Student: The target is a DUF4268 domain-containing protein from Verrucomicrobiota: MKKVFPLVSERHKPARLVEQIKGEVKKYLKRERNKSLPDDHDYWGFNCRLGQESGSAKVCHEKEIGKSLDHALAEGWKAIYLEILVEPRKRRSK

The starting nanobody, numbered sequentially, is: QVQLVESGGGLVQAGDSLRLSCAASGRTSSYGTTGWFRQALGKEREFVAVILLRLGLAYYTDSVKGRFTISRDNAKNTVYLQMNSLKPEDTAVYYCARSNSDTVDFDNPEGEFNYWGQGTQVTVSS

Structure prediction before any mutation:
């Protein structure tokens, strides 16, 4: 996923738009986690970046996307760039 | 239905500037997006730039950042692409396209666009 989401809309307040983005992210992550894994891999991992635009986007953990969206709302951002790259990963041995 | 007509293409030398125009007619609105795409001979069409018509926010592919500027005039239903410091690699047919979605999807940028212009040729000689 590499998308820009507006936080300004004629029909919805920014807080409503943020909740819609959270819902889309949750659905995306769930769908990607349920895909068949390549051989020799244990789970699907995610490399996420979030910012006002792609060039200024910062690394964030997929668990922290919701908090980062709430921060963008509080800071009055007009739009959000969200990047979620999916990769197969292996668990480390304990 | 929306019709899009590009203009402003031509033959220029490396380092020159050109300004492309995309005039929209028909049932237009102040929301959605307008983008520029280009197709070089023998290559797939690629994303160049997009503007959110309501917000006026613009996004660019990496190879044109700092050289190209997309802008809009909503009163004229027209979007512009100012192309500065042109390189031979910028040679292509340039298409404008319009989407009803305010969301920009960089993984499949063409898939969001419902209306396409006929294209205008830009040729940059060395």
């Amino acid at each position: 996923m590499k998308k820009v989401f507006p936080l300004v809309s004629e029909r919805h307040k920014p807080a409503r738009l943020v909740e819609q983005i959270k819902g889309e992210v949750k659905k995306y992550l769930k769908r990607e986690r349920n895909k068949s894994l390549p051989d020799d891999h244990d789970y699907w991992g995610f490399n996420c970046r979030l910012g006002q635009e792609s060039g200024s986007a910062k690394v964030c953990h997929e668990k922290e996307i919701g908090k980062s969206l709430d921060h963008a709302l509080a800071e009055g951002w007009k739009a959000i760039y969200l990047e979620i790259l999916v990769e197969p990963r292996k668990r480390r041995s304990k | 239905q929306v019709q899009l007509v590009e203009s402003g293409g031509g033959l220029v030398q490396a380092g020159d500037s050109l300004r492309l125009s995309c005039a929209a007619s028909g049932r237009t609105s102040s929301y959605g997006t307008t983008g520029w795409f280009r197709q070089a001979l023998g290559k797939e069409r690629e994303f160049v730039a997009v503007i959110l018509l309501r917000l006026g926010l613009a996004y660019y592919t990496d190879s044109v950042k700092g050289r190209f500027t997309i802008s809009r005039d909503n009163a004229k239903n027209t979007v512009y692409l100012q192309m500065n410091s042109l390189k031979p690699e910028d040679t292509a047919v340039y298409y404008c396209a319009r989407s009803n979605s305010d969301t920009v999807d960089f993984d499949n940028p063409e898939g969001e666009f419902n209306y396409w212009g006929q294209g205008t040729q830009v040729t940059v000689s060395s």

Every structure and outcome here is a computed prediction, with no laboratory measurement behind it.

What do V104R and D107V, both in the binder's CDR3, do to affinity?

Tutor: Predicted affinity falls sharply. In the starting design, V104 rests against target V4 and shares a backbone hydrogen bond with it, while D107 hydrogen-bonds to the backbone of target M1 and K2. The mutant cannot be placed reliably. Arginine may fit poorly beside V4, and valine's side chain cannot hydrogen-bond, so either could be responsible. The starting design remains the baseline.

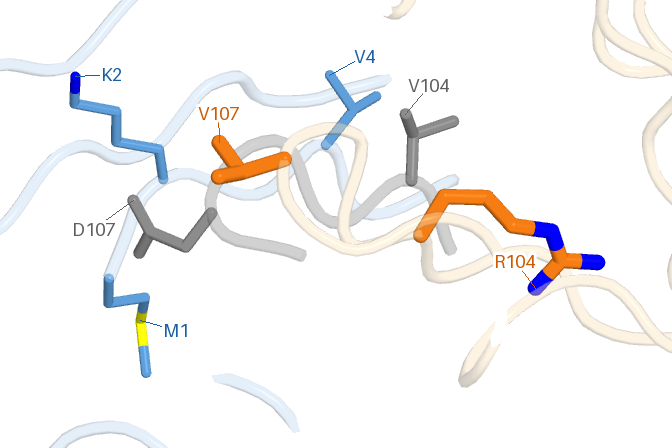
V104R and D107V overlaid on the earlier pose, with old side chains gray, new ones orange, and target M1, K2 and V4 blue. Throughout, dashed lines are the polar contacts of just the one model drawn; a bond that most other predictions lack is treated as absent in the text.

Student: I'm tempted to drop L55V with T103Y. Would I miss a better binder?

Tutor: No, predicted binding declines. In CDR2, L55 lies against target V8, whereas the shorter valine meets target K78. In CDR3, tyrosine keeps threonine's contact with target F5 and adds a hydrogen bond to K3. Elsewhere, binder Y59 gains a hydrogen bond to target Q52's backbone, and D107 loses its packing against target K2. The lost packing may outweigh the new bonds.

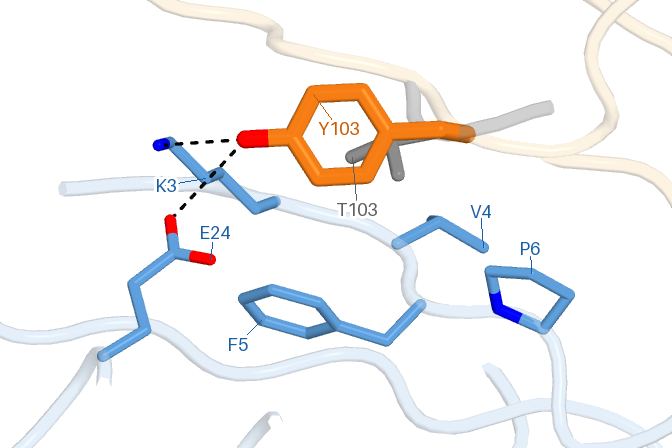
T103Y with target K3, F5 and P6.

Student: I only have budget for mutants that improve binding. Does N100K qualify?

Tutor: It does: predicted binding goes up, and this becomes the baseline. Neither residue at this CDR3 position touches the target consistently, but binder R54 gains contact with target V8. The effect may be indirect, perhaps through loop shape.

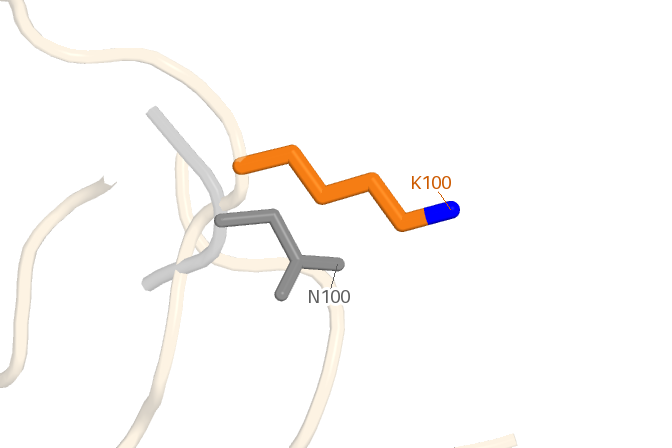
N100K, with no target residue near enough to draw.

Student: Does T103I with V104I improve, impair or maintain binding?

Tutor: It likely maintains it, so the baseline stands. I103 lies against target F5 as threonine did, and I104 keeps both the packing and the backbone bond with target V4. Isoleucine is beta-branched like the residues it replaces, which may explain the tolerance. Binder R54 does lose target V8.

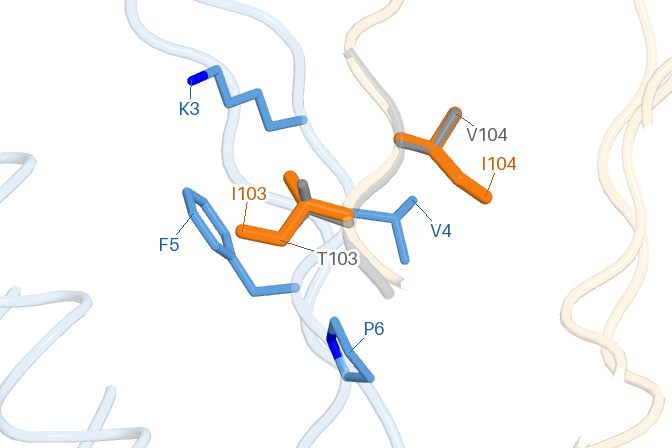
T103I and V104I with target K3, V4, F5 and P6.

Student: How do T103R and D105E affect affinity?

Tutor: Predicted affinity decreases. R103 keeps target F5, reaches P6 and forms a salt bridge with E24, but brings its positive charge close to target K3. In CDR3, E105 keeps aspartate's contact with K3 and adds target M1. CDR2 gains contacts, while binder Y31, R54 and V104 lose their packing on target S9, V8 and V4, respectively. Repulsion or this rearrangement could cancel the salt bridge's benefit.

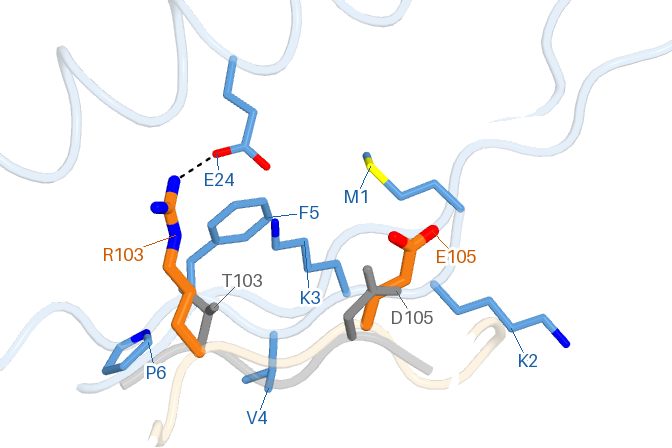
T103R and D105E with target M1, K3, F5, P6 and E24.

Student: Would skipping R54K with D105S cost me a better binder?

Tutor: No, it is predicted to bind about the same. In CDR2, lysine lies against target V8 as arginine did, and serine stays against target K3. Binder V104 and D107 lose packing on target V4 and K2, at no evident net cost.

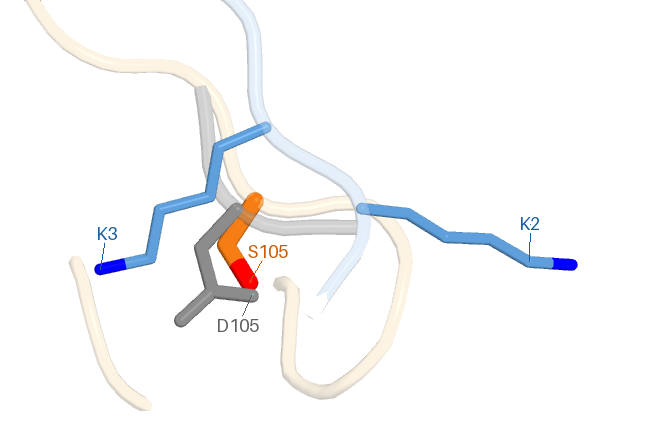
D105S with target K2 and K3.

Student: Does D105N alone earn a place in my budget?

Tutor: It doesn't; predicted binding is flat. Asparagine keeps aspartate's shape and its contact with target K3 but has no charge. So a negative charge here seems unnecessary, even beside a lysine.

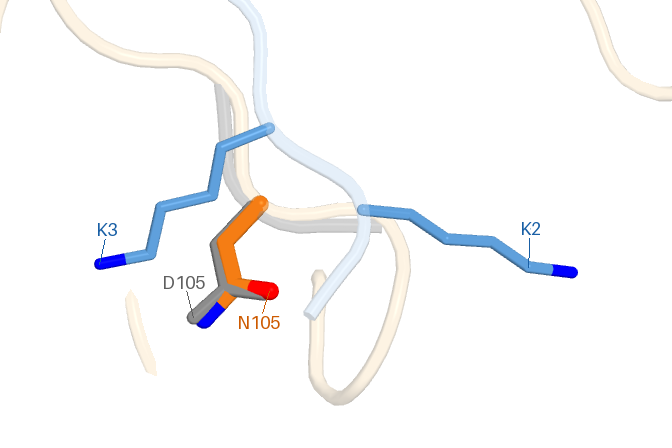
D105N with target K2 and K3.

Student: What is your estimate for Y31T with Y59T?

Tutor: It likely impairs binding severely. In CDR1, Y31 covers target V8, S9 and E10, and threonine holds none of them steadily. In CDR2, T59 still touches target V4, as tyrosine did. The lost contacts point toward position 31, though both mutations remove a broad aromatic ring and either could matter.

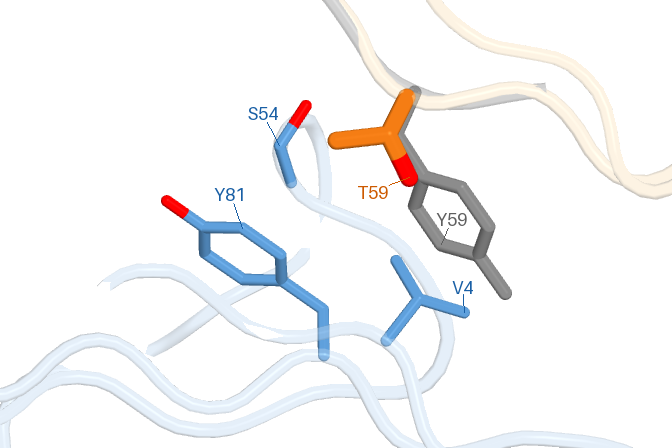
Y59T with target V4, S54 and Y81, the old binder overlaid on the new pose.

Student: Evaluate the effect of T33I with L57F on affinity.

Tutor: Predicted affinity increases, making this the baseline. Position 33, in CDR1, has no lasting target contact before or after. In CDR2, L57 only grazes target A79, while phenylalanine settles against both K78 and A79. Its ring plausibly covers the alanine and the lysine's hydrocarbon stem better, although I33 could help indirectly.

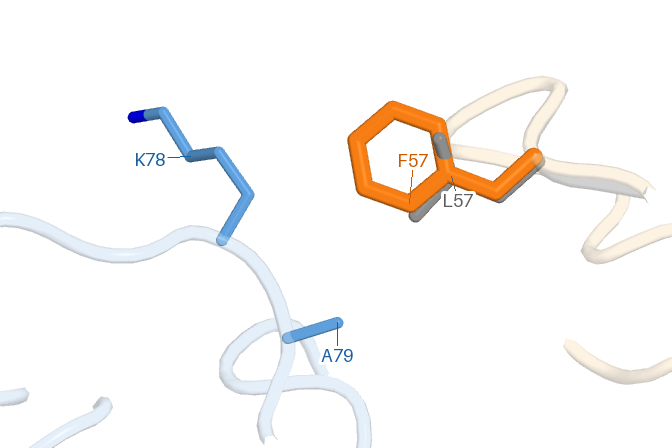
L57F with target K78 and A79.

Student: Suppose I leave V104I alone off the panel. Am I missing an improvement?

Tutor: No, predicted binding is about the same. Isoleucine preserves valine's packing and backbone hydrogen bond with target V4. That bond uses main-chain atoms, and the extra carbon appears to add little.

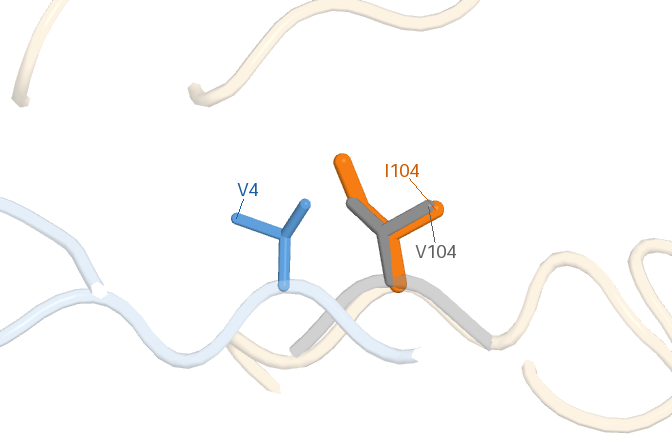
V104I with target V4.

Student: Is S29A with R54G worth funding?

Tutor: No, predicted binding goes far down. In CDR1, S29 just brushes target E10, and alanine loses that touch. Glycine removes the side chain that lay against target V8, and binder V104 loses its packing on target V4. Since lysine was tolerated at 54, a long side chain may be what counts there, but S29A could share the blame.

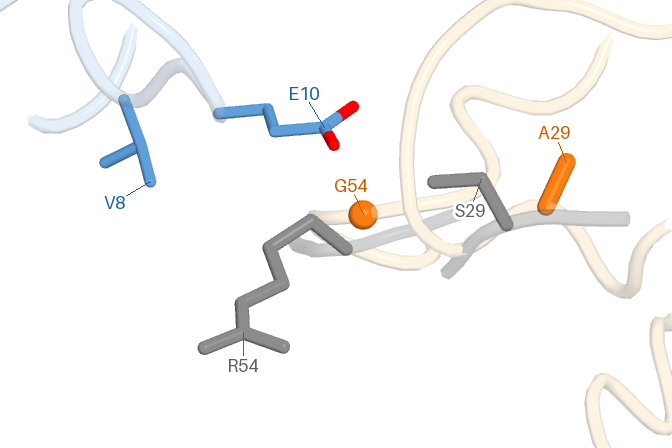
R54G and S29A with target V8 and E10.

Student: Estimate whether Y59L with D107I improves, impairs or maintains binding.

Tutor: It likely impairs it greatly. The pose shifts, and position 59 moves from target V4 to A79. I107 lies against target K2, V4 and Y81, but lacks aspartate's hydrogen bonds to the M1 and K2 backbone. Binder V104 also loses its backbone bond with V4, while Y31 and R54 slide toward target R11 and E10. New hydrophobic contact apparently cannot make up for the original alignment.

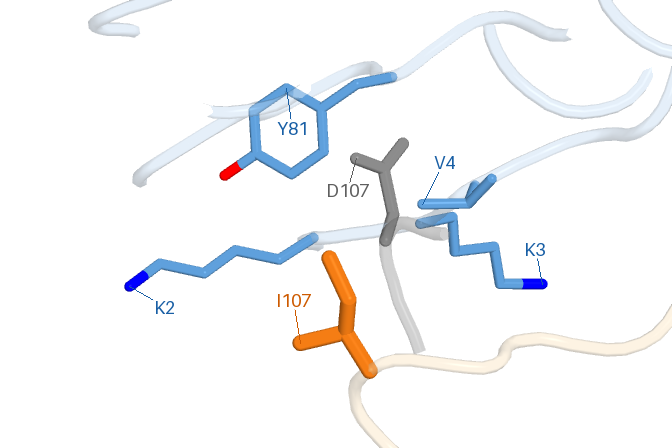
D107I with target K2, V4 and Y81, the old binder overlaid on the new pose.

Student: What happens to affinity with F57L and K100N?

Tutor: Predicted affinity decreases. Both restore starting residues, leaving I33 in place. Leucine gives up target K78 and only skims A79. Position 100 still has no regular target contact, yet binder R54 loses target V8, mirroring its gain with N100K. This supports keeping F57 and K100, without separating their contributions.

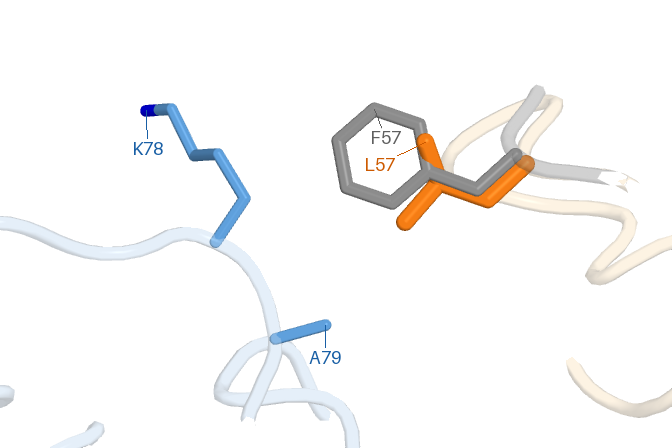
F57L with target K78 and A79.

Student: I'm tempted to drop S29L with D107T. Would that be a loss?

Tutor: No, predicted binding declines steeply. S29 lightly touched target E10 and D107 bonded to the target's first two residues, but the mutant has no dependable pose to compare. Threonine is polar, yet may lack the reach or charge for aspartate's job. Replacing D107 has repeatedly gone badly, though always alongside another mutation.

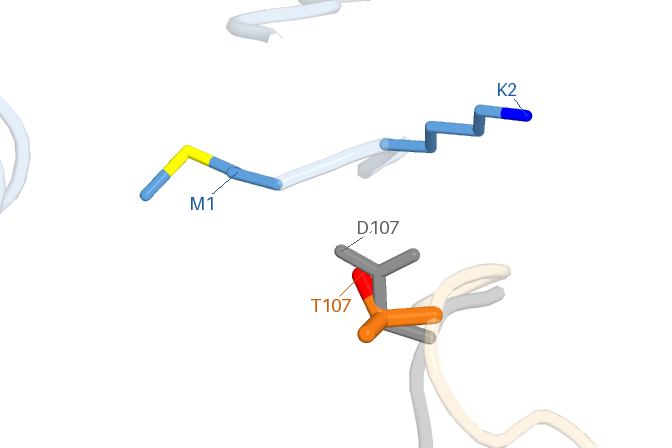
D107T with target M1 and K2.

Student: Does Y59W with D105E qualify for my budget?

Tutor: It doesn't; predicted binding drops heavily. Y59 sat against target V4 and D105 against target K3, and now no convincing arrangement emerges. Tryptophan may be too bulky, but E105 also appeared in an earlier weakened mutant, so the cause is unresolved.

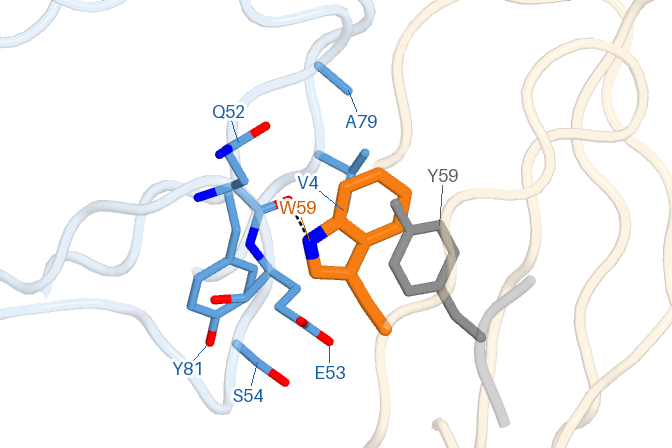
Y59W with target V4, Q52, A79 and Y81.

Student: Where would you expect N114D to leave binding?

Tutor: It likely maintains it. Neither asparagine nor aspartate at this CDR3 position makes sustained target contact, so the new charge probably has nothing to act on. The baseline is unchanged.

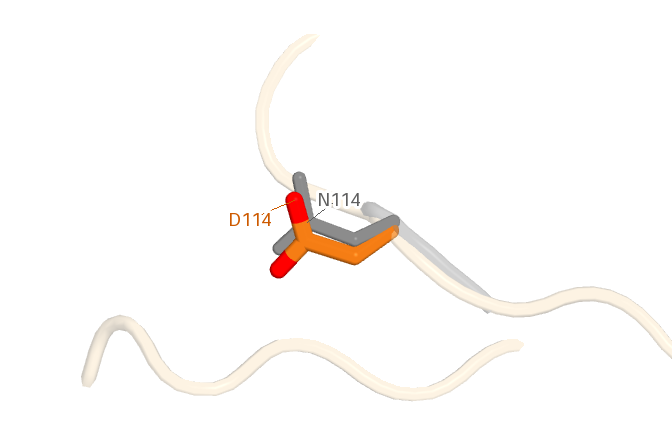
N114D, with no target residue near enough to draw.

Student: Evaluate the effect of L52I with T103I on affinity.

Tutor: Predicted affinity increases, and both are carried forward. In CDR2, L52 is only in glancing contact with target V4 and P6, whereas isoleucine sits against P6. I103 keeps target F5 and adds K3, although binder V104 loses its packing on target V4. Better hydrophobic fit along this strand is a plausible reason. T103I brought no gain when paired with V104I, which hints at L52I, but that mutation is never isolated.

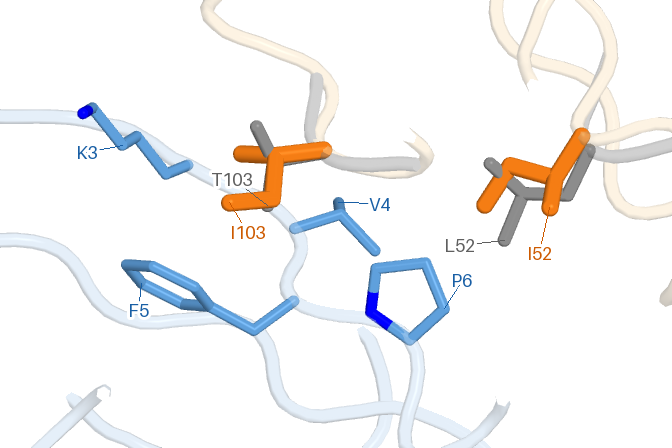
L52I and T103I with target K3, V4, F5 and P6.

Student: Which design comes out best overall?

Tutor: That last mutant, carrying T33I, L52I, L57F, N100K and T103I. It is predicted to bind far better than the start, with a confidently modelled interface. Its sequence is: QVQLVESGGGLVQAGDSLRLSCAASGRTSSYGITGWFRQALGKEREFVAVIILRLGFAYYTDSVKGRFTISRDNAKNTVYLQMNSLKPEDTAVYYCARSKSDIVDFDNPEGEFNYWGQGTQVTVSS

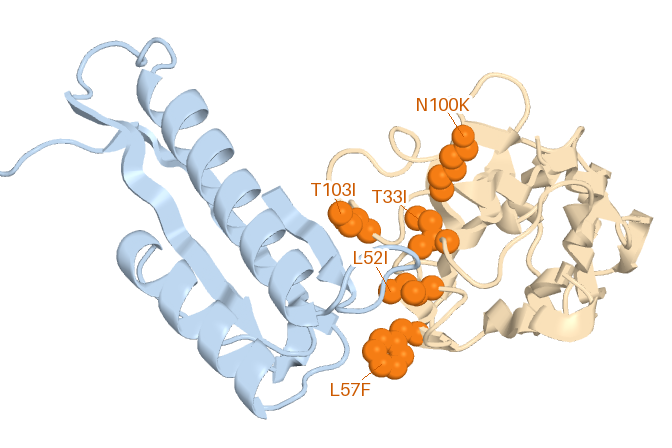
The whole final complex, target pale blue and binder pale orange, with side chains that differ from the start as orange spheres.

Student: So what does this target want from a binder?

Tutor: The predictions favor a CDR3 that runs along the target's N-terminal strand. Binder V104 and F106 make backbone hydrogen bonds with target V4 and K2, F106 also lies against target Y81, and D107 bonds to the backbone of M1 and K2. Position 104 suits valine or isoleucine, and 105 accepts aspartate, asparagine or serine.

Around that core, they favor close, largely hydrophobic packing: binder I103 on target K3 and F5, I52 and D102 on P6, L55 on P6, V8 and K78, F57 on K78 and A79, and Y59 on V4. They also favor a long side chain at binder 54 against target V8, tyrosine at 31 against target S9 and E10, and K100, despite its lack of direct contact.

They argue against replacing binder D107 or Y59, shrinking positions 31, 54 or 55, and placing arginine at 103 or 104, tyrosine at 103 or glutamate at 105. Those warnings come from paired mutations, so each is tentative. Extra hydrogen bonds or a salt bridge bring no predicted gain in the mutants that lose existing packing to make them.